Student: The target is a bacterial protein containing a putative nitroreductase TM1586 domain: MFRFVAASDKRKPWHELFYLNDIDTFLNKENSGSFDTPLECVRIAPSASNKQPWRIIKDKDQNAFHFYLKRTPGYENIVKDIKLQNVDIGIAMCHFELMARELGLKGDWNVNDPHIKSGGMEYIVSWT

The starting binder is a nanobody: EVQLVESGGGLVQAGGSLRLSCVASGIIFKNRAMAWYRQPPGNERDWVATIDSEGTQYADSVKGRFTVSRDNAKNTLYLQMNSLEPEDTATYYCWDGRSDIWGQGTLVTVSS

Modelled complex:
């Protein structure tokens, strides 16, 4: 049995991963605009940590996507897990960017923390 | 500490109604992005409904029969379930999006 058939049943749904403007509003697939496919590619992307720790906030006012890591509270061996989660955010960025460019969507990566309500998640980077 | 406690489950006949409650503590409840899920016996946990500051969304299987709402004064999230069917049998969980915390669940059994 191929893993991705079983793993598709285990992938987090959109509302656990993607938000609109801040952590208190879910981003729906129907309301993601032209970036629905890049976001879906992130959702189904393989996770090195098996935790899908990536979170993305679509900032409608800045026309931007802010990428965050949700660290798991209470981790005992934190150094190894930090490295795997850092790999995971790179995987998410890669899937988002490659699909965005495949579709001809404009943007690029910028580090510019929006300082928005993010529920304590670690800001990493934005696509603007 | 965030805690979510579901209640209101039980045995109900097909076609009946049931109202589930989820009492939240340790969070600023107003306008919080929250959801209901359910786990049918022997199956994976499925999304049922979401609520946030912009409104509500429902899974196709429950749309028109279930309504999510909240009472900010009581820090309580509700799921009104009408026209219940045997396939609605499941343990129902509430979920807080910001903290990623789940309740313990409440069992709903719908008999034919």
């Amino acid at each position: 049995m191929f893993r991705f058939v079983a793993a598709s049943d285990k992938r987090k749904p959109w509302h656990e991963l993607f938000y609109l403007n801040d952590i208190d509003t879910f981003l729906n697939k129907e309301n993601s605009g032209s970036f629905d496919t890049p976001l879906e590619c992130v959702r189904i992307a393989p996770s090195a940590s098996n935790k899908q720790p990536w979170r993305i906030i679509k900032d409608k006012d800045q026309n931007a996507f802010h990428f965050y890591l949700k660290r798991t509270p209470g981790y005992e061996n934190i150094v190894k897990d930090i490295k795997l989660q850092n790999v995971d955010i790179g995987i998410a960025m890669c899937h988002f960017e490659l699909m965005a460019r495949e579709l001809g969507l404009k943007g690029d990566w910028n580090v510019n923390d929006p300082h928005i309500k993010s529920g304590g998640m670690e800001y990493i980077v934005s696509w603007t | 500490e965030v805690q979510l406690v579901e209640s209101g489950g039980g045995l109900v006949q097909a076609g009946g109604s049931l109202r589930l409650s989820c009492v939240a503590s340790g969070i600023i409840f107003k306008n919080r992005a929250m959801a209901w899920y359910r786990q049918p016996p022997g199956n994976e946990r499925d999304w049922v409904a979401t609520i946030d500051s912009e409104g509500t969304q429902y899974a196709d299987s429950v749309k028109g029969r279930f309504t999510v709402s909240r009472d900010n004064a009581k820090n309580t999230l509700y799921l009104q379930m009408n026209s219940l069917e045997p396939e609605d049998t499941a343990t129902y969980y509430c979920w807080d999006g910001r903290s990623d915390i789940w309740g313990q669940g409440t069992l709903v059994t719908v008999s034919s």

How does it sit?

Tutor: Every structure and effect here comes from computation, without experimental confirmation. Numbering runs sequentially along each chain, following no antibody scheme.

The binder's Trp95 rests against target His15, Glu16 and Phe26. Binder Tyr37, Trp47 and Thr50 also meet the target helix carrying His15. Along a target loop, binder Ala33 touches Asp24 and Phe26, binder Asp52 hydrogen-bonds to the Phe26 backbone, and binder Arg98 forms a salt bridge with Asp24. This is our working design until a variant beats it.

Student: Should I expect proline in place of binder Asp100, with glycine in place of Arg32, to leave binding intact or change it?

Tutor: Change it for the worse, by prediction. Asp100 in CDR3 lies against target Lys70, while Arg32 in CDR1 grazes target Asp24. The variant has no reliable placement, and this pair cannot separate the mutations' effects.

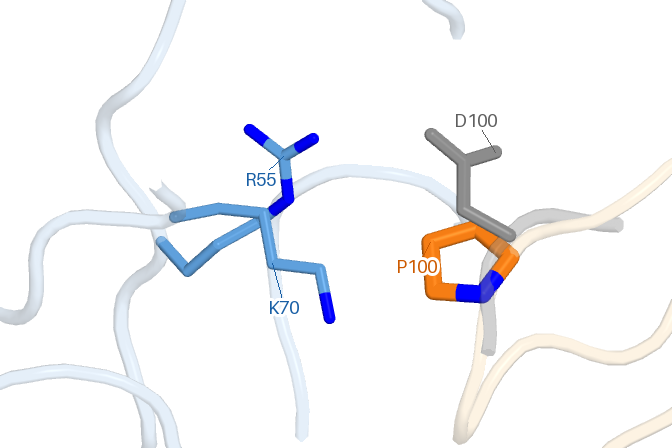
Proline (orange) in place of binder Asp100 (gray), with target Arg55 and Lys70 (blue). In every panel, a dashed line is a polar contact in that particular model; the description keeps to bonds found in a majority of the models.

Student: Is binding lower or higher with valine in place of Ala33 and leucine in place of Trp95?

Tutor: Far lower, as modelled. Both original residues touch target Phe26, and no convincing complex emerges without them. Crowding by valine or loss of the broad aromatic ring could be responsible.

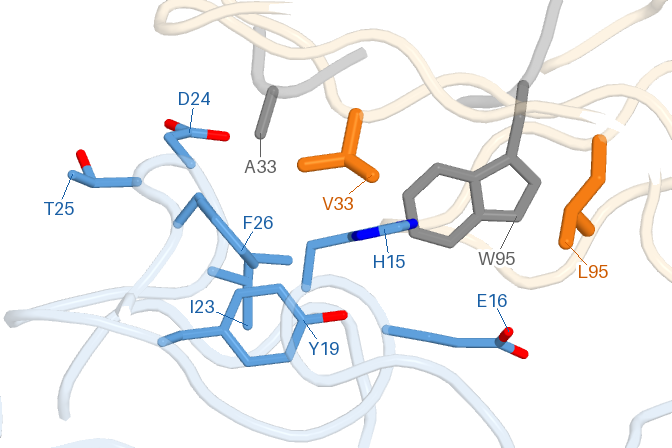
Valine in place of Ala33 and leucine in place of Trp95, with target His15, Glu16, Asp24 and Phe26.

Student: Would a variant with aspartate in place of Glu54 beat the working design?

Tutor: Probably not; they are predicted to be even. The shorter CDR2 side chain settles against target Thr25, which glutamate only brushes, but keeps the same charge and brings no clear gain.

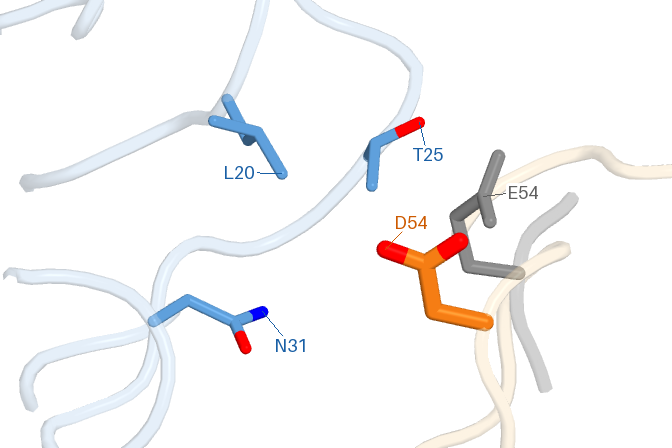
Aspartate in place of Glu54, with target Leu20 and Thr25.

Student: Should arginine in place of Ala33 change binding?

Tutor: Yes, the prediction is much worse. Alanine fits against target Asp24 and Phe26, probably leaving too little room for arginine, whose own contacts are uncertain.

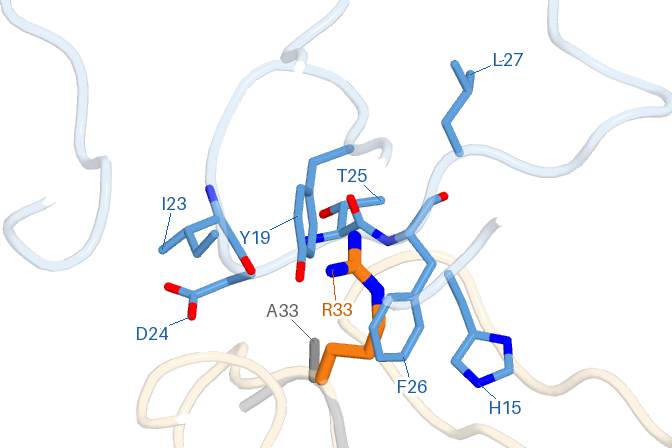
Arginine in place of Ala33, laid onto the earlier pose, with target Asp24 and Phe26.

Student: Is binding lower or higher with just glycine in place of Arg32?

Tutor: Predicted lower, so this mutation hurts even without the proline. Arginine's marginal contact with target Asp24 hardly explains that, and the variant's position is unclear. Glycine may loosen CDR1.

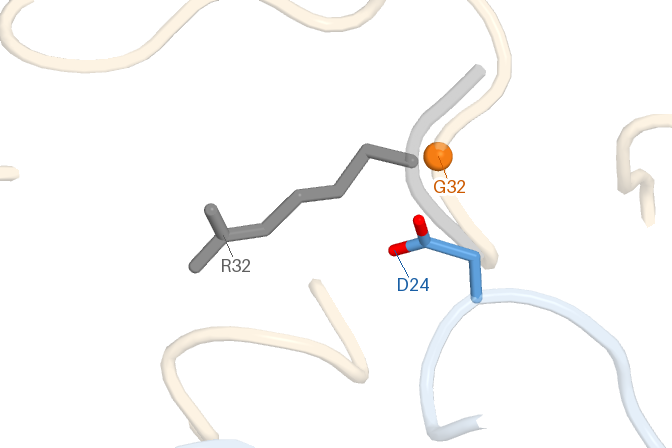
Glycine in place of Arg32, with target Asp24.

Student: Would arginine in place of Ser53 beat the working design?

Tutor: Most likely, yes, by prediction. Serine in CDR2 scarcely reaches target Thr25. Arginine hydrogen-bonds to it and forms a salt bridge with target Asp22, so a long, positive side chain seems to suit this acidic loop. The mutation is kept.

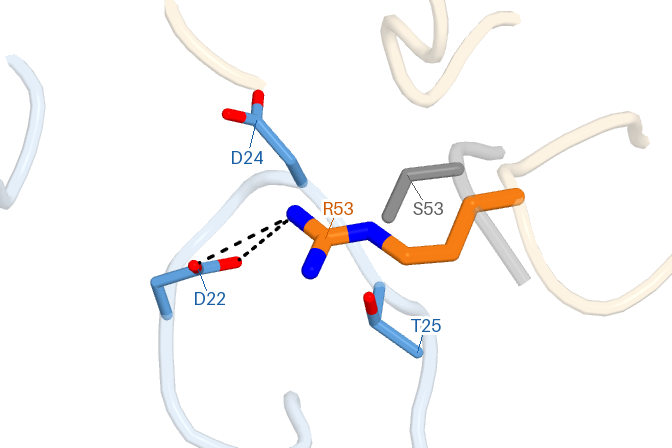
Arginine in place of Ser53, with target Asp22 and Thr25.

Student: Should I expect glycine in place of Ala33 to change binding?

Tutor: Yes, expect a change for the better. Alanine's packing against target Asp24 and Phe26 gives way to a backbone-to-backbone hydrogen bond with Asp24. Removing the methyl probably lets the chains approach. Glycine joins the working design, although binder Arg53 now lies near the similarly charged target Lys117.

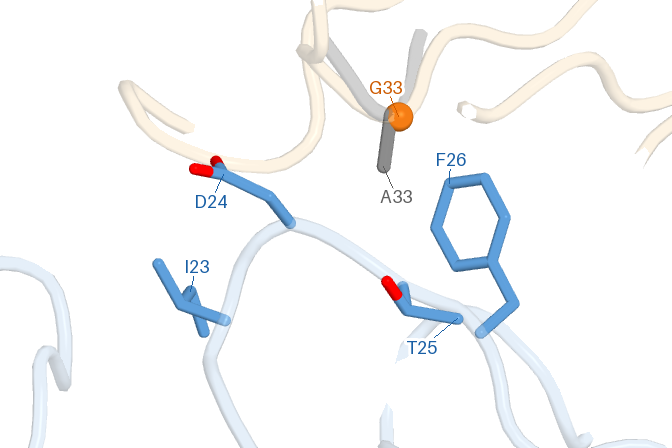
Glycine in place of Ala33, with target Asp24 and Phe26.

Student: Is binding lower or higher with lysine in place of Gln57?

Tutor: Neither; it is computed to be essentially the same. This CDR2 position gains fuller contact with target Asn28, and binder Arg53 is no longer close to target Lys117, without evident benefit. Glutamine stays.

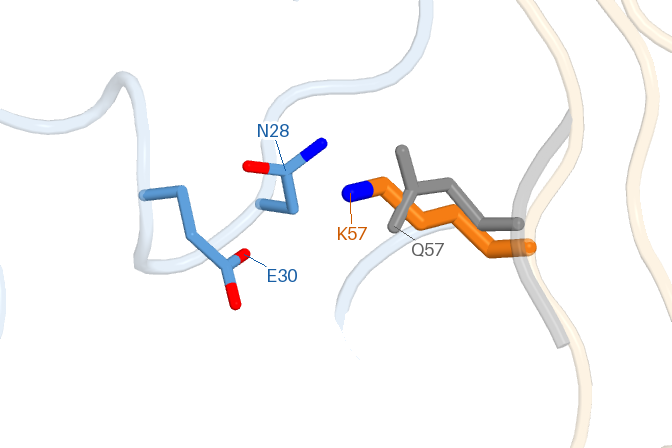
Lysine in place of Gln57, with target Asn28 and Glu30.

Student: If built, would a variant with isoleucine in place of Gly33 come out ahead?

Tutor: Probably not; it is predicted to fall far short. It finds no dependable fit, plausibly because the branched side chain obstructs the backbone's approach to target Asp24.

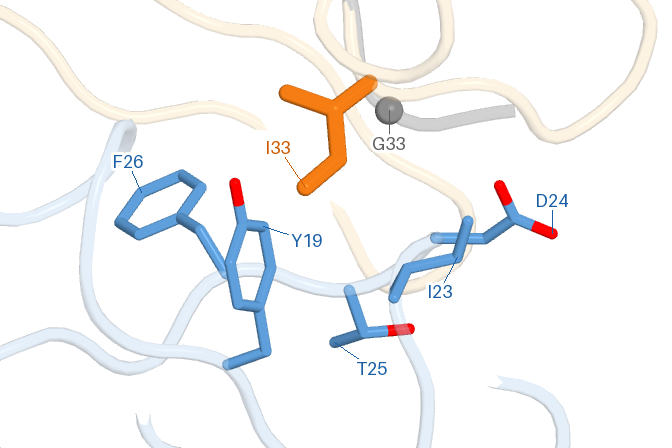
Isoleucine in place of Gly33, with target Asp24 and Phe26.

Student: Should leucine in place of both Met34 and Glu54 leave binding intact or change it?

Tutor: Change it for the better, as modelled. Binder position 34 still skims target Phe26, and position 54 still leans on target Thr25, so the contacts don't explain the gain. Leucine may suit threonine's methyl group better than an acid does, but neither mutation can be credited alone. Both carry forward.

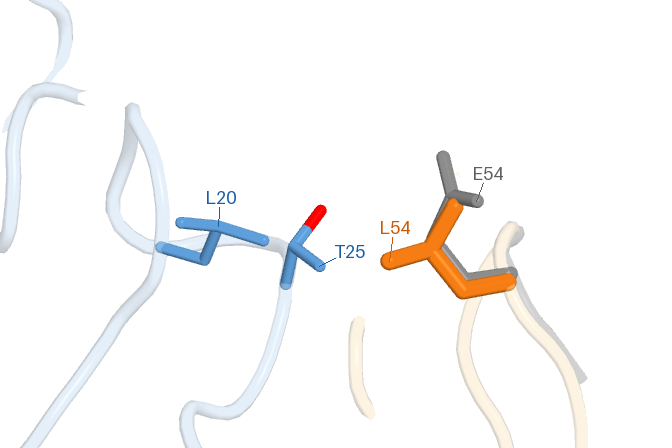
Leucine in place of Glu54, with target Leu20 and Thr25.

Student: Is binding lower or higher with alanine in place of Leu34 and glutamate in place of Asp52?

Tutor: Predicted much lower, with no trustworthy arrangement. Asp52 touches target Thr25 and Phe26 and hydrogen-bonds to the latter's backbone, a geometry that longer glutamate might spoil. Leu34 hardly meets the target, but shrinking it could unsettle the nanobody's core. Either might be responsible.

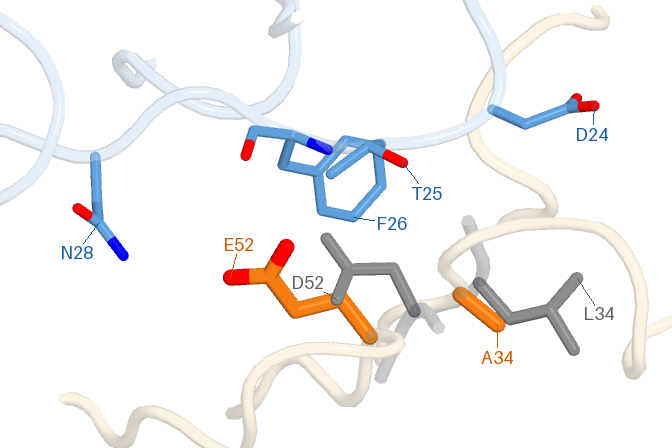
Glutamate in place of Asp52 and alanine in place of Leu34, with target Thr25 and Phe26.

Student: Would glutamine in place of Trp95 beat the working design?

Tutor: Probably not; its computed binding falls far short. Tryptophan spans target His15, Glu16 and Phe26, whereas glutamine holds no lasting contact, suggesting that the broad ring matters. Binder Tyr37 also loses its packing against target Glu16, though binder Trp47 picks up target Pro13.

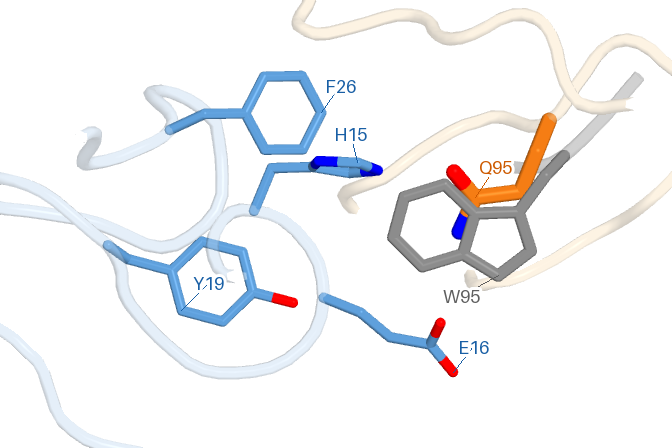
Glutamine in place of Trp95, with target His15, Glu16 and Phe26.

Student: Should I expect aspartate in place of Gly33 to change binding?

Tutor: Yes, expect it to be far worse. The new contacts are uncertain, but aspartate would put bulk and negative charge where glycine bonds to target Asp24, itself negative.

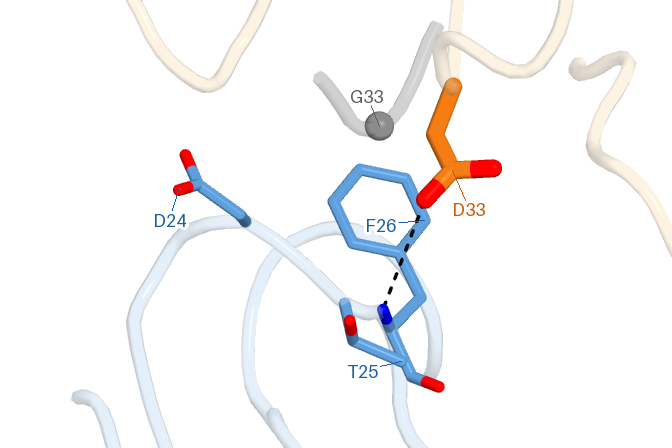
Aspartate in place of Gly33, with target Asp24 and Phe26.

Student: With both new leucines present, is binding lower or higher with lysine in place of Gln57?

Tutor: Neither; the prediction is about level. Glutamine only brushes target Asn28 and Glu30, while lysine rests on the first and forms a salt bridge with the second. The cost of shedding water may cancel that attraction. Glutamine again stays.

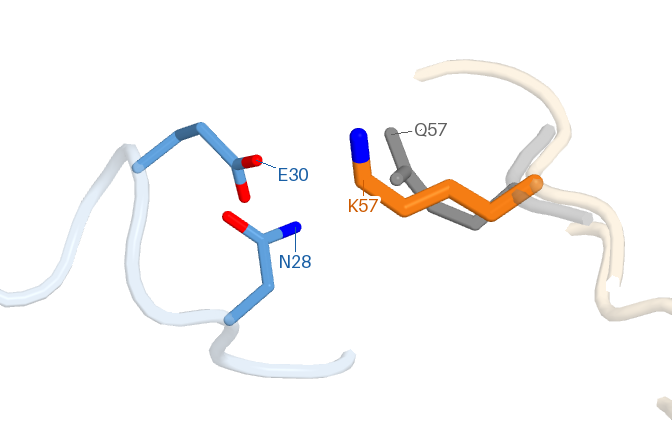
Lysine in place of Gln57, with target Asn28 and Glu30.

Student: Would tyrosine in place of Arg98 outdo the working design?

Tutor: Probably not; it is predicted to fall short. Tyrosine keeps contact with target Ile23, adds target Gly119 and removes a positive charge near target Lys117. Binder Arg45 also gains a backbone hydrogen bond with target Lys10. Losing the salt bridge to target Asp24 apparently outweighs all this.

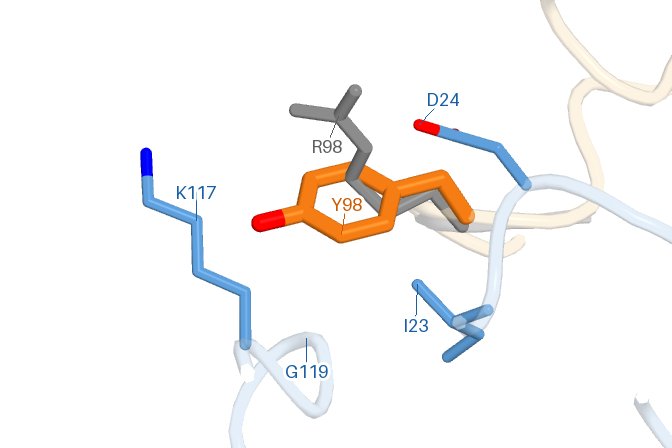
Tyrosine in place of Arg98, with target Ile23, Asp24, Lys117 and Gly119.

Student: Should alanine in place of Gly97 leave binding intact or change it?

Tutor: Leave it intact, as modelled. This CDR3 glycine grazes target Tyr19 and Ile23, while alanine meets target Phe26. There seems to be room for a methyl but little reward, so glycine remains.

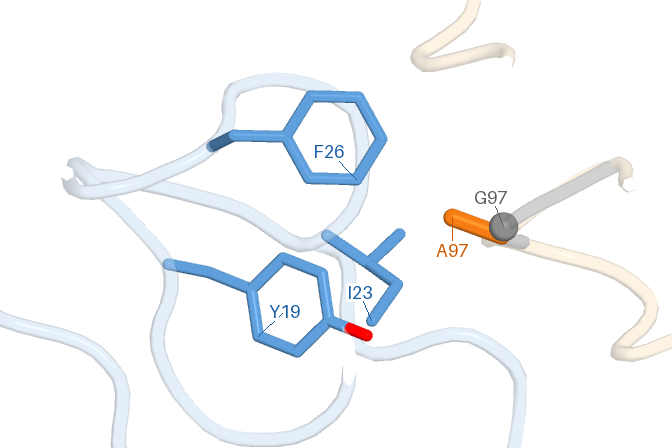
Alanine in place of Gly97, with target Tyr19, Ile23 and Phe26.

Student: Is binding lower or higher with threonine in place of Trp95?

Tutor: Lower, by prediction. Threonine seems too short to maintain the contacts with target His15, Glu16 and Phe26. Elsewhere, target Lys70 trades its contact with binder Asp100 for a backbone hydrogen bond with binder Arg98, which no longer sits near target Lys117.

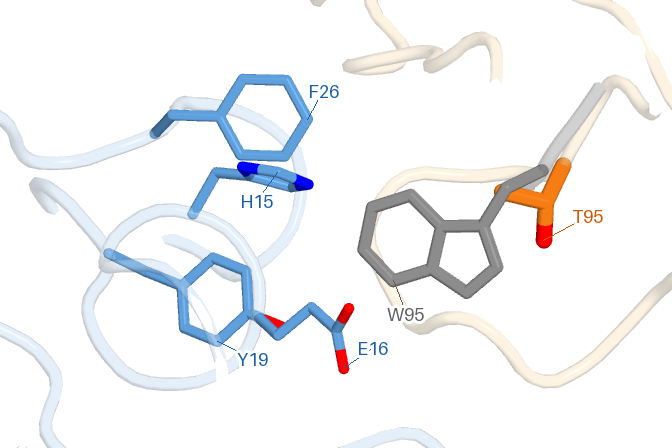
Threonine in place of Trp95, with target His15, Glu16 and Phe26.

Student: Would histidine in place of Gly33 beat the working design?

Tutor: Probably not; it is expected to trail far behind. No credible binding position emerges, and the ring probably blocks the backbone bond to target Asp24. Chemically diverse replacements fare badly here, which points to size.

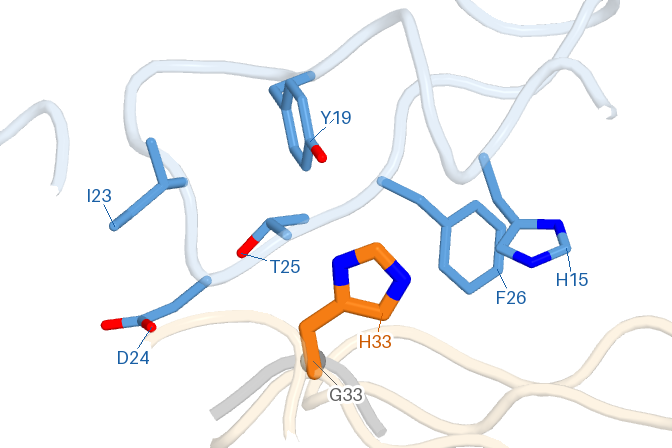
Histidine in place of Gly33, with target Asp24 and Phe26.

Student: Which design is best overall?

Tutor: The one with glycine in place of Ala33, arginine in place of Ser53, and leucine in place of both Met34 and Glu54: EVQLVESGGGLVQAGGSLRLSCVASGIIFKNRGLAWYRQPPGNERDWVATIDRLGTQYADSVKGRFTVSRDNAKNTLYLQMNSLEPEDTATYYCWDGRSDIWGQGTLVTVSS

Its predicted binding is far better than the starting design's, and its interface is modelled with confidence.

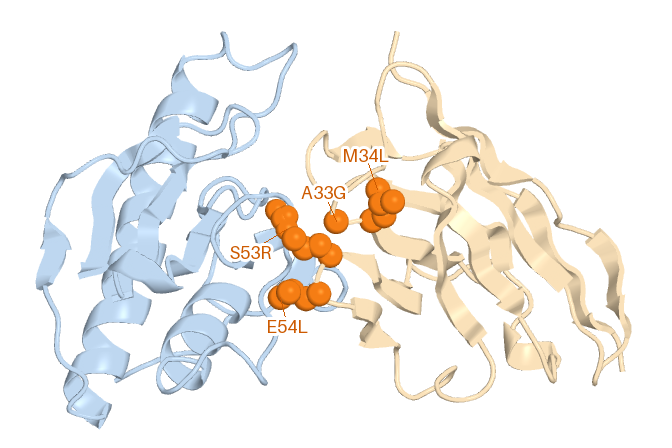
The final complex, with the target pale blue, the binder pale orange and the changed side chains as orange spheres.

Student: What does this target want from a binder?

Tutor: The predictions favor a close fit to the target loop from Asp22 to Phe26. On the binder, that means Gly33 for backbone approach, Asp52 for its hydrogen bond, and Arg53 and Arg98 to pair with the loop's acids. They also favor the large aromatic Trp95 across target His15, Glu16 and Phe26, accompanied by binder Tyr37, Trp47 and Thr50, which no variant tests. Binder Leu34 and Leu54 are supported only as a pair.

They argue against bulk at binder position 33, a smaller residue at 95, glycine at 32 and losing the positive charge at 98. Extra contacts from positions 57 and 97 are tolerated but bring no clear predicted gain.